Engineer: The target is the integrase from Hydrogenophaga, possibly a single domain of it: MNLASRQRPHRTPSVKDVARIRSQLEHSISDCPSDAAQRLRKKIAQTRSPQELWLLRNDAYQLISQQHDQSVAADRINRLIRFFEGWLDPKQLVRIK

The starting nanobody, numbered sequentially along its chain, is: EVQLVESGGGLVQPGGSLRLSCTASGMTFTILLAGWYRQAPGNQRELAATISIFGDIKYADSVKGRFTISRDKNTVYLQMNSLKPEDTAVYYCHLFVRLSRYGFPSYWGQGTQVTVSS

The predicted pose of the binder on its target:
Amino acid sequence: MNLASRQRPHRTPSVKDVARIRSQLEHSISDCPSDAAQRLRKKIAQTRSPQELWLLRNDAYQLISQQHDQSVAADRINRLIRFFEGWLDPKQLVRIK
Amino acid sequence: EVQLVESGGGLVQPGGSLRLSCTASGMTFTILLAGWYRQAPGNQRELAATISIFGDIKYADSVKGRFTISRDKNTVYLQMNSLKPEDTAVYYCHLFVRLSRYGFPSYWGQGTQVTVSS
Repeated sequence: MNLASRQRPHRTPSVKDVARIRSQLEHSISDCPSDAAQRLRKKIAQTRSPQELWLLRNDAYQLISQQHDQSVAADRINRLIRFFEGWLDPKQLVRIK
Repeated sequence: EVQLVESGGGLVQPGGSLRLSCTASGMTFTILLAGWYRQAPGNQRELAATISIFGDIKYADSVKGRFTISRDKNTVYLQMNSLKPEDTAVYYCHLFVRLSRYGFPSYWGQGTQVTVSS
């Protein structure tokens, strides 16, 4: 048994798994009132894959940075990483500095 | 659906203080972001301060150190100290709220006049 590796085999996330990820991404922009944020909320609500949700974090970063600043944006986006672990290649889950 | 009542404006001498209040009432809602904006005659409405549900606070550079935004439940305050004639404006409360799973409207107050003059 290999305790050093916690990576799971490639598997399809359930509707509930995707919904948990989606909810966390939605939460990260919940205080952003712009029209662009409303459009992103609609897009997040319609997105069904962890990979596509992960790509949307870039748009979320921009909105949070515009509403607040880059430090707040980086912190919020980096806190999302743990919810994508196990669903994406770990090499994709890069922190924002 | 949601009603905003602003108060606390008025006439004050330079160096004085005012405390603005914005109370929201009506149907059940959650304030996600609250802010105060101001508009002097002939100018565009500009941000003075915001406070988010996460506790993040932002001030315009022109008011930093003099204004303090705060929130208690459904009331949002702006404490304005060391007031200058340049702070003369109509101040508007802005609330961005969640009403429902899919409803995220913004509400604006009617505005309250702040005049700083000797």

Analyst: All structures and changes in binding here are computed predictions, not measurements.

Engineer: Were the nanobody to carry I53Y, D56Q and F96W, how would it fare against the starting baseline?

Analyst: Likely far worse, with no reliable binding pose. In the baseline, CDR2's I53 grazes target D31, D56 forms a salt bridge with target R76, and CDR3's F96 rests on the target's D31, C32 and P33 loop. Larger rings may crowd that loop, and glutamine gives up the charge pairing, but their effects can't be separated.

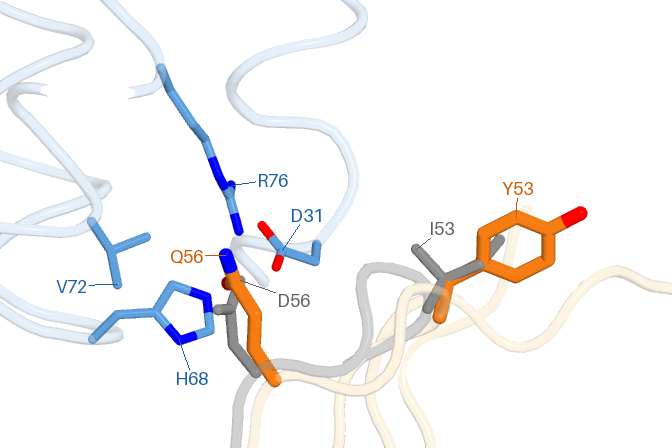
D56Q and I53Y overlaid on the baseline pose near target D31 and R76, with old side chains gray, new ones orange and target residues blue. In every panel, a dashed line is a polar contact in that particular model; the description keeps to bonds found in a majority of the models.

Engineer: Do S52N, D56F and F104I reduce the nanobody's hold?

Analyst: Yes, the predicted hold drops sharply, and the model cannot place the candidate. CDR2's small S52 hydrogen-bonds to target D31, while CDR3's F104 lies against target R41 and makes a backbone hydrogen bond with Q38. Asparagine may fit poorly at 52, and phenylalanine at 56 offers target R76 no hydrogen-bonding side chain.

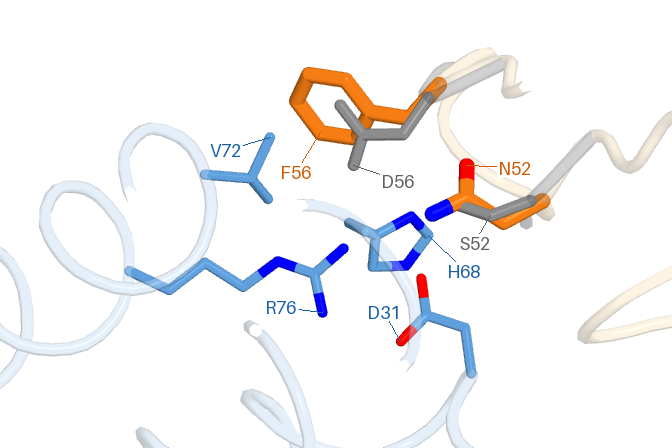
D56F and S52N overlaid on the baseline pose near target D31 and R76.

Engineer: With T50S, S52N and F104Y, would binding suffer?

Analyst: Yes, predicted binding suffers badly, leaving no trustworthy pose. Binder T50 has no lasting target contact, and tyrosine keeps the ring at 104. Suspicion falls again on S52N disturbing the bond to target D31, though it isn't isolated.

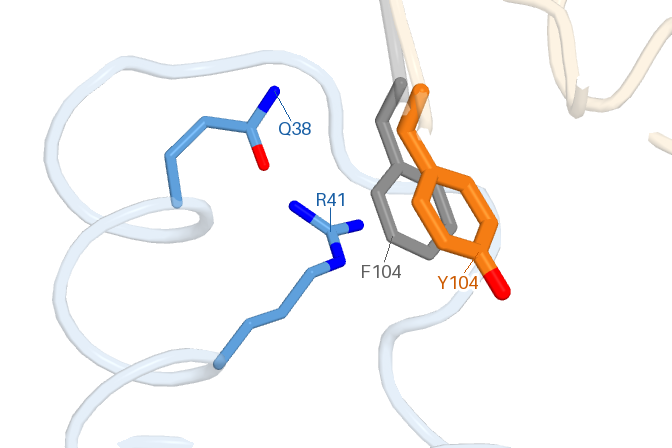
F104Y overlaid on the baseline pose beside target Q38 and R41.

Engineer: How would you describe the impact of L33A, S52Y and F104K?

Analyst: Strongly negative, most likely, and no convincing complex emerges. Alanine shortens CDR1's L33, which leans on target P33. Tyrosine puts bulk where serine meets target D31, and lysine could repel target R41. Any of these might contribute.

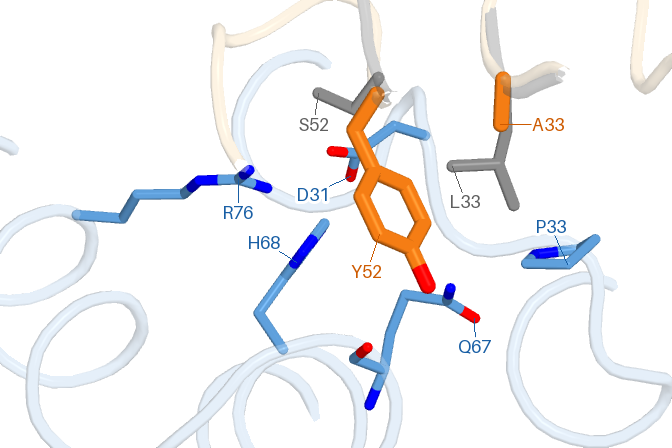
S52Y and L33A overlaid on the baseline pose near target D31 and P33.

Engineer: What is the expected outcome of D56N, F96I and F104L?

Analyst: Probably much diminished binding, with the pose unresolved. The candidate gives up the salt bridge to target R76 along with the rings that cover target P33 and R41. Losing so much at once may matter even if individual mutations are tolerable.

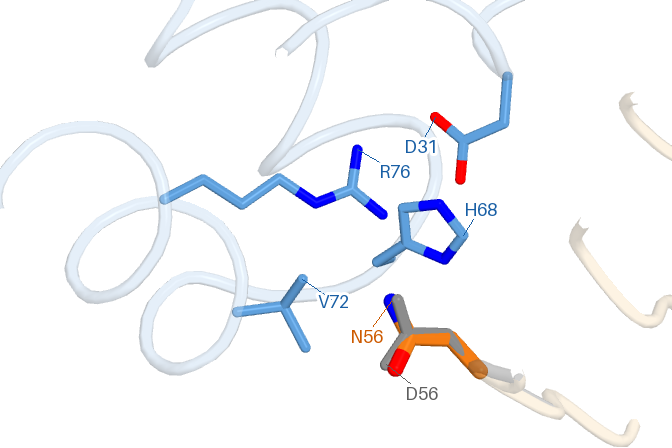
D56N overlaid on the baseline pose near target V72 and R76.

Engineer: Do L32N, L99R and G103N make a better or a worse binder?

Analyst: A far worse one, by prediction, without a dependable pose. CDR1's L32 sits against target S30, but binder L99 and G103 make no stable target contact. Those two mutations might reshape CDR3; the contacts don't settle the cause.

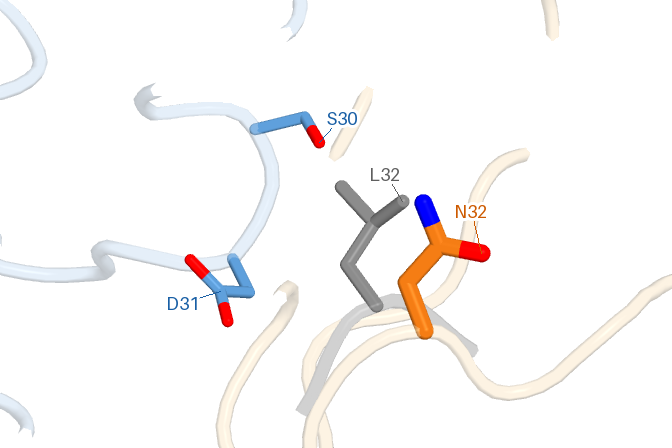
L32N overlaid on the baseline pose beside target S30 and D31.

Engineer: How would a candidate with L33E, F54L and D56K fare?

Analyst: Likely far worse than the baseline, and its placement is uncertain. CDR2's F54 spreads across target H27, D31 and R76, which leucine may cover less well. Glutamate brings charge to the nonpolar contact with target P33, and lysine would face the positive target R76.

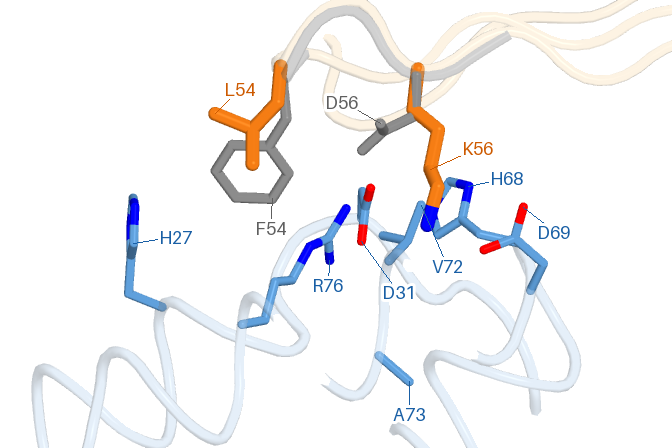
F54L and D56K overlaid on the baseline pose near target H27, D31 and R76.

Engineer: Is the hold reduced by S52N, F54R and D56T?

Analyst: Yes, greatly in the prediction, which finds no settled pose. All three alter the CDR2 patch facing target D31 and R76. Arginine may repel R76 just as the binder's compensating negative charge disappears.

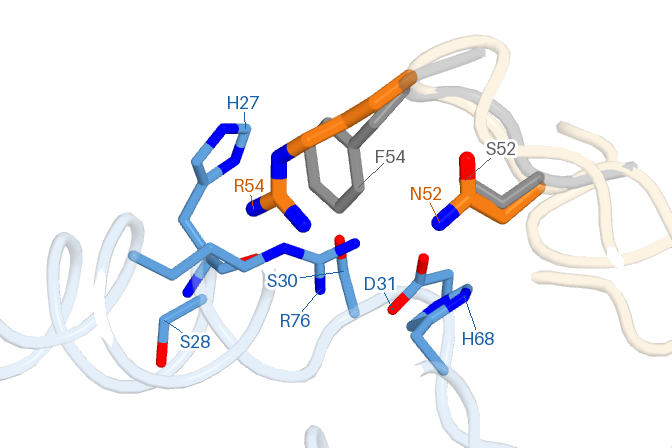
F54R and S52N overlaid on the baseline pose near target H27, D31 and R76.

Engineer: If S106N were made, would binding suffer?

Analyst: No, it is predicted to improve, and this candidate becomes the baseline. CDR3's S106 has no regular target contact, whereas the longer asparagine just reaches target P33. The gain belongs to this mutation, though so light a touch hardly explains it.

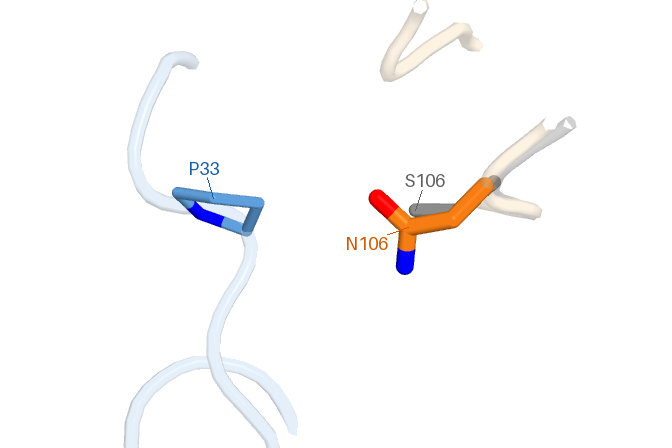
S106N beside target P33.

Engineer: What impact do D56N, R101P and G103D have?

Analyst: Positive, most likely, so all three carry forward. Binder D56 pairs with target R76 but also sits near the like-charged D31. Asparagine hydrogen-bonds to R76, keeps the packing against V72 and adds H68, plausibly avoiding repulsion while remaining a polar partner.

In CDR3, proline drops R101's faint contact with target E26, and neither P101 nor D103 steadily touches the target, though they could shape the loop. Elsewhere, binder F54 reaches target S30, and binder K58 and N106 hydrogen-bond to the backbones of target H68 and P33, respectively. No single mutation can take the credit, but D56N's earlier setback evidently depends on context.

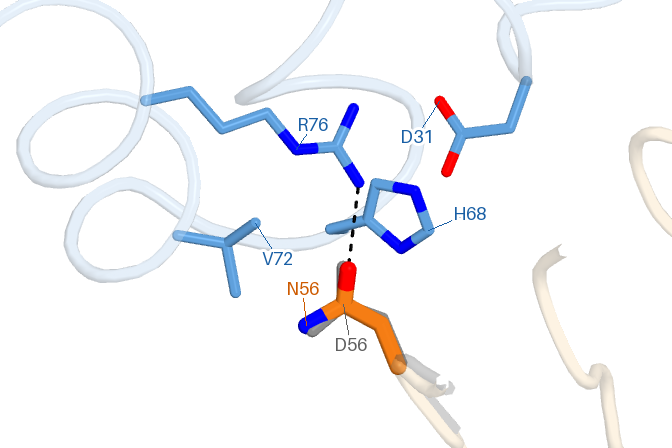
D56N among target D31, H68, V72 and R76.

Engineer: What outcome is expected from L32N, F96L and Y102Q?

Analyst: Probably improved binding, and these join the baseline. Binder N32 keeps leucine's contact with target S30 and adds a hydrogen bond to its backbone. L96 still covers target D31, C32 and P33, losing a contact F96 has by now with R41. Unlike the tyrosine, which has no steady partner, Q102 hydrogen-bonds to target E26 and rests on A45. Target S30 also trades contact with binder F54 for F104.

The amides seem well suited to these polar partners, although the gain belongs to the trio. L32N, too, fares differently in new company.

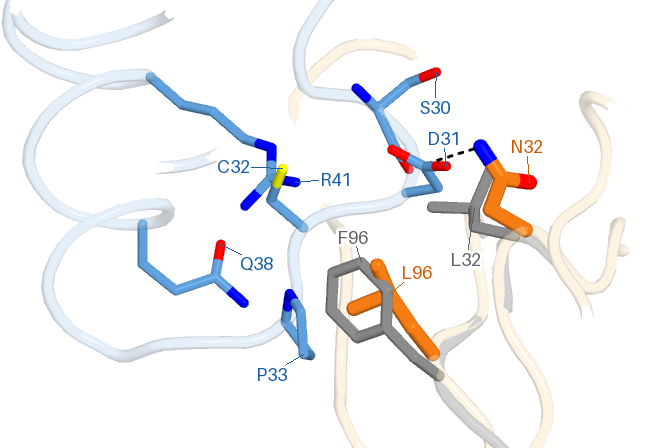
F96L and L32N along target S30, D31, C32 and P33.

Engineer: Is the binder better or worse with N32K, F54N and K58Q?

Analyst: Predicted to be much worse, with no credible pose. Lysine may not reproduce N32's bond to the target S30 backbone, and asparagine lacks F54's broad face. CDR2's K58 now only brushes target Q66, Q67 and H68, so its share is unclear.

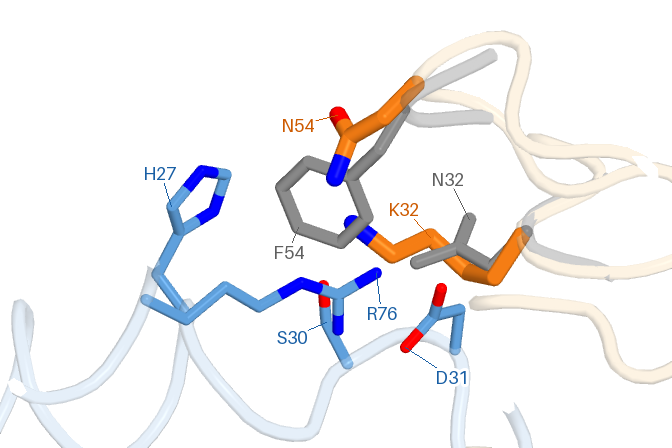
F54N and N32K overlaid on the baseline pose near target H27, S30, D31 and R76.

Engineer: Were it to carry L33G, how would it compare?

Analyst: Likely far worse; this mutation alone leaves the model unable to dock it reliably. Glycine removes the side chain resting on target P33 and makes the backbone more flexible. I infer that leucine supplies important nonpolar packing, supports CDR1, or both.

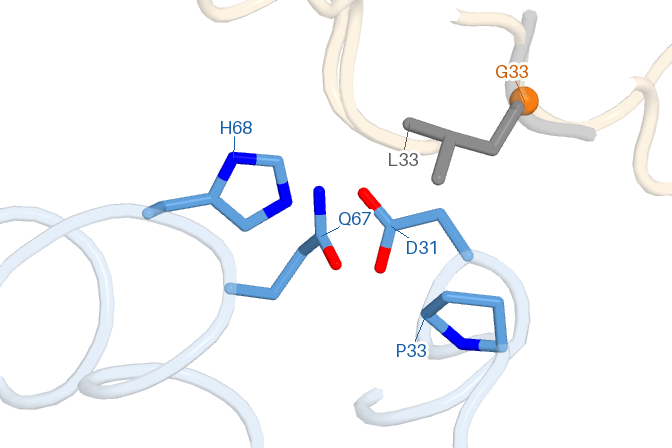
L33G overlaid on the baseline pose near target P33.

Engineer: Do L33H, F54E and N106L weaken the hold?

Analyst: Yes, the computed hold is much weaker, and no clear pose survives. Histidine changes the shape and polarity against target P33, and glutamate brings negative charge near target D31. Leucine's side chain cannot hydrogen-bond, so N106's link to the target P33 backbone may go too.

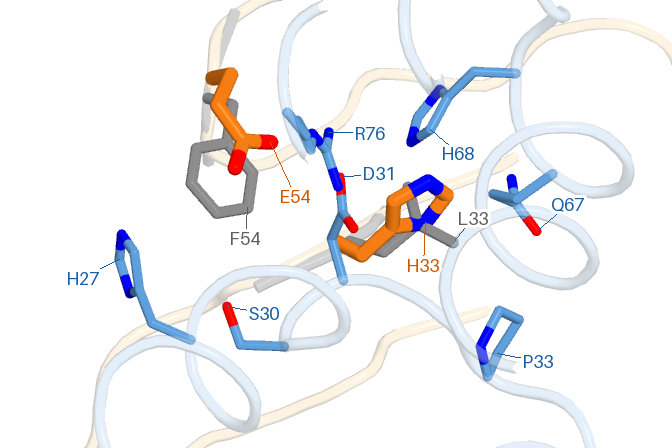
L33H and F54E overlaid on the baseline pose near target D31, P33 and R76.

Engineer: Would binding suffer with K58L?

Analyst: Yes, it is predicted to suffer, though a pose remains. Lysine skims target Q66, Q67 and H68, while leucine skims only Q67. A long, charged side chain may suit this polar edge better, but such faint contacts are a thin explanation.

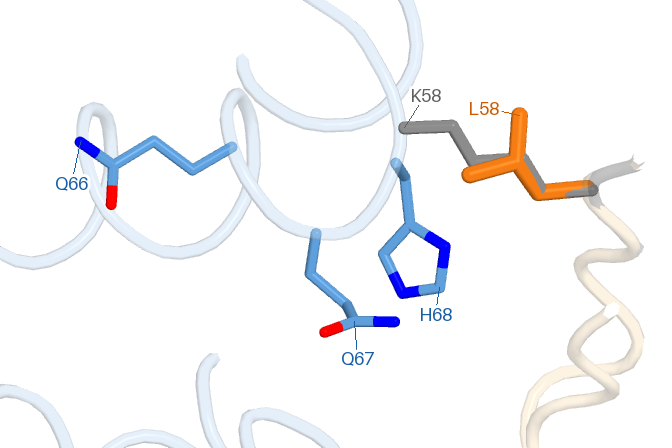
K58L near target Q66, Q67 and H68.

Engineer: How would you rate the impact of S52R, Q102R and F104L?

Analyst: Very negative, most likely, with no believable complex. The arginines could in principle pair with target D31 and E26, but may be too long where serine and glutamine already hydrogen-bond. Leucine also removes the ring lying against target S30 and R41.

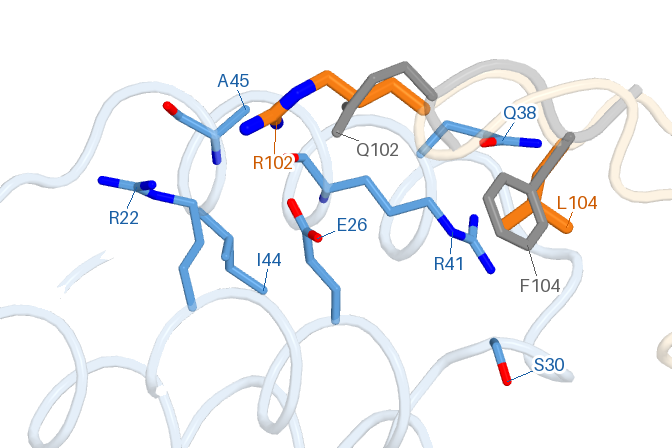
F104L and Q102R overlaid on the baseline pose near target E26, S30 and R41.

Engineer: What do you expect from F54R, N56T and N106E?

Analyst: Probably greatly diminished binding, although there is a pose. Binder R54 keeps phenylalanine's partners and hydrogen-bonds to target H27, but sits near the like-charged R76. T56 retains target H68 while losing V72 and the bond to R76. E106 touches target P33 and shifts the hydrogen bond from its backbone to that of S34, and binder L33 gains target Q67. Repulsion and lost contacts around R76 plausibly outweigh these additions.

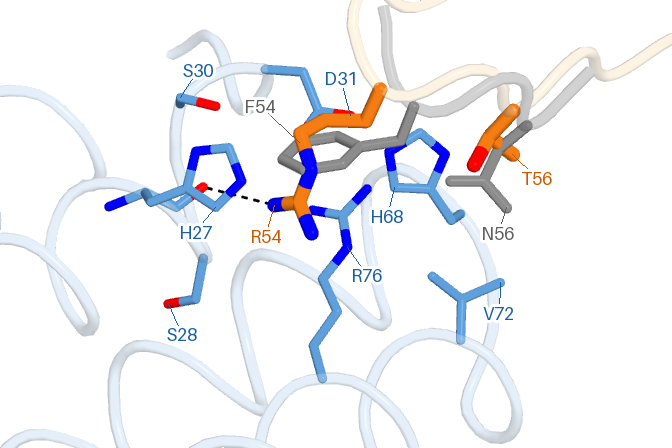
F54R and N56T among target H27, D31, H68, V72 and R76.

Engineer: Which design comes out best overall?

Analyst: The one carrying L32N, D56N, F96L, R101P, Y102Q, G103D and S106N. It is predicted to bind far better than the start, with a confidently modelled interface: EVQLVESGGGLVQPGGSLRLSCTASGMTFTINLAGWYRQAPGNQRELAATISIFGNIKYADSVKGRFTISRDKNTVYLQMNSLKPEDTAVYYCHLLVRLSPQDFPNYWGQGTQVTVSS

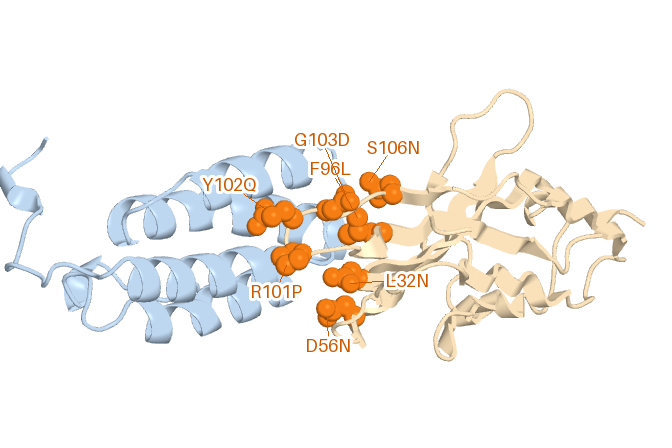
The final complex, with the target pale blue, the nanobody pale orange and side chains differing from the start as orange spheres.

Engineer: What does this target want from a binder?

Analyst: The predictions favor a close fit around its S30 to P33 loop. That means nonpolar leucines at binder 33 and 96, a small hydrogen-bonding serine at 52 for target D31, and asparagines at 32 and 106 for the loop's backbone. On the flanks, they favor phenylalanine at binder 54 against target H27, D31 and R76, phenylalanine at 104 against R41, and neutral amides at 56 and 102 for R76 and E26.

They disfavor stripping the side chain from binder 33 or replacing lysine with leucine at 58. Larger residues at 52, replacing either phenylalanine, and positive charge facing target R76 also look risky. Only L33G, K58L and S106N are isolated mutations, so the other preferences are inferences from combinations.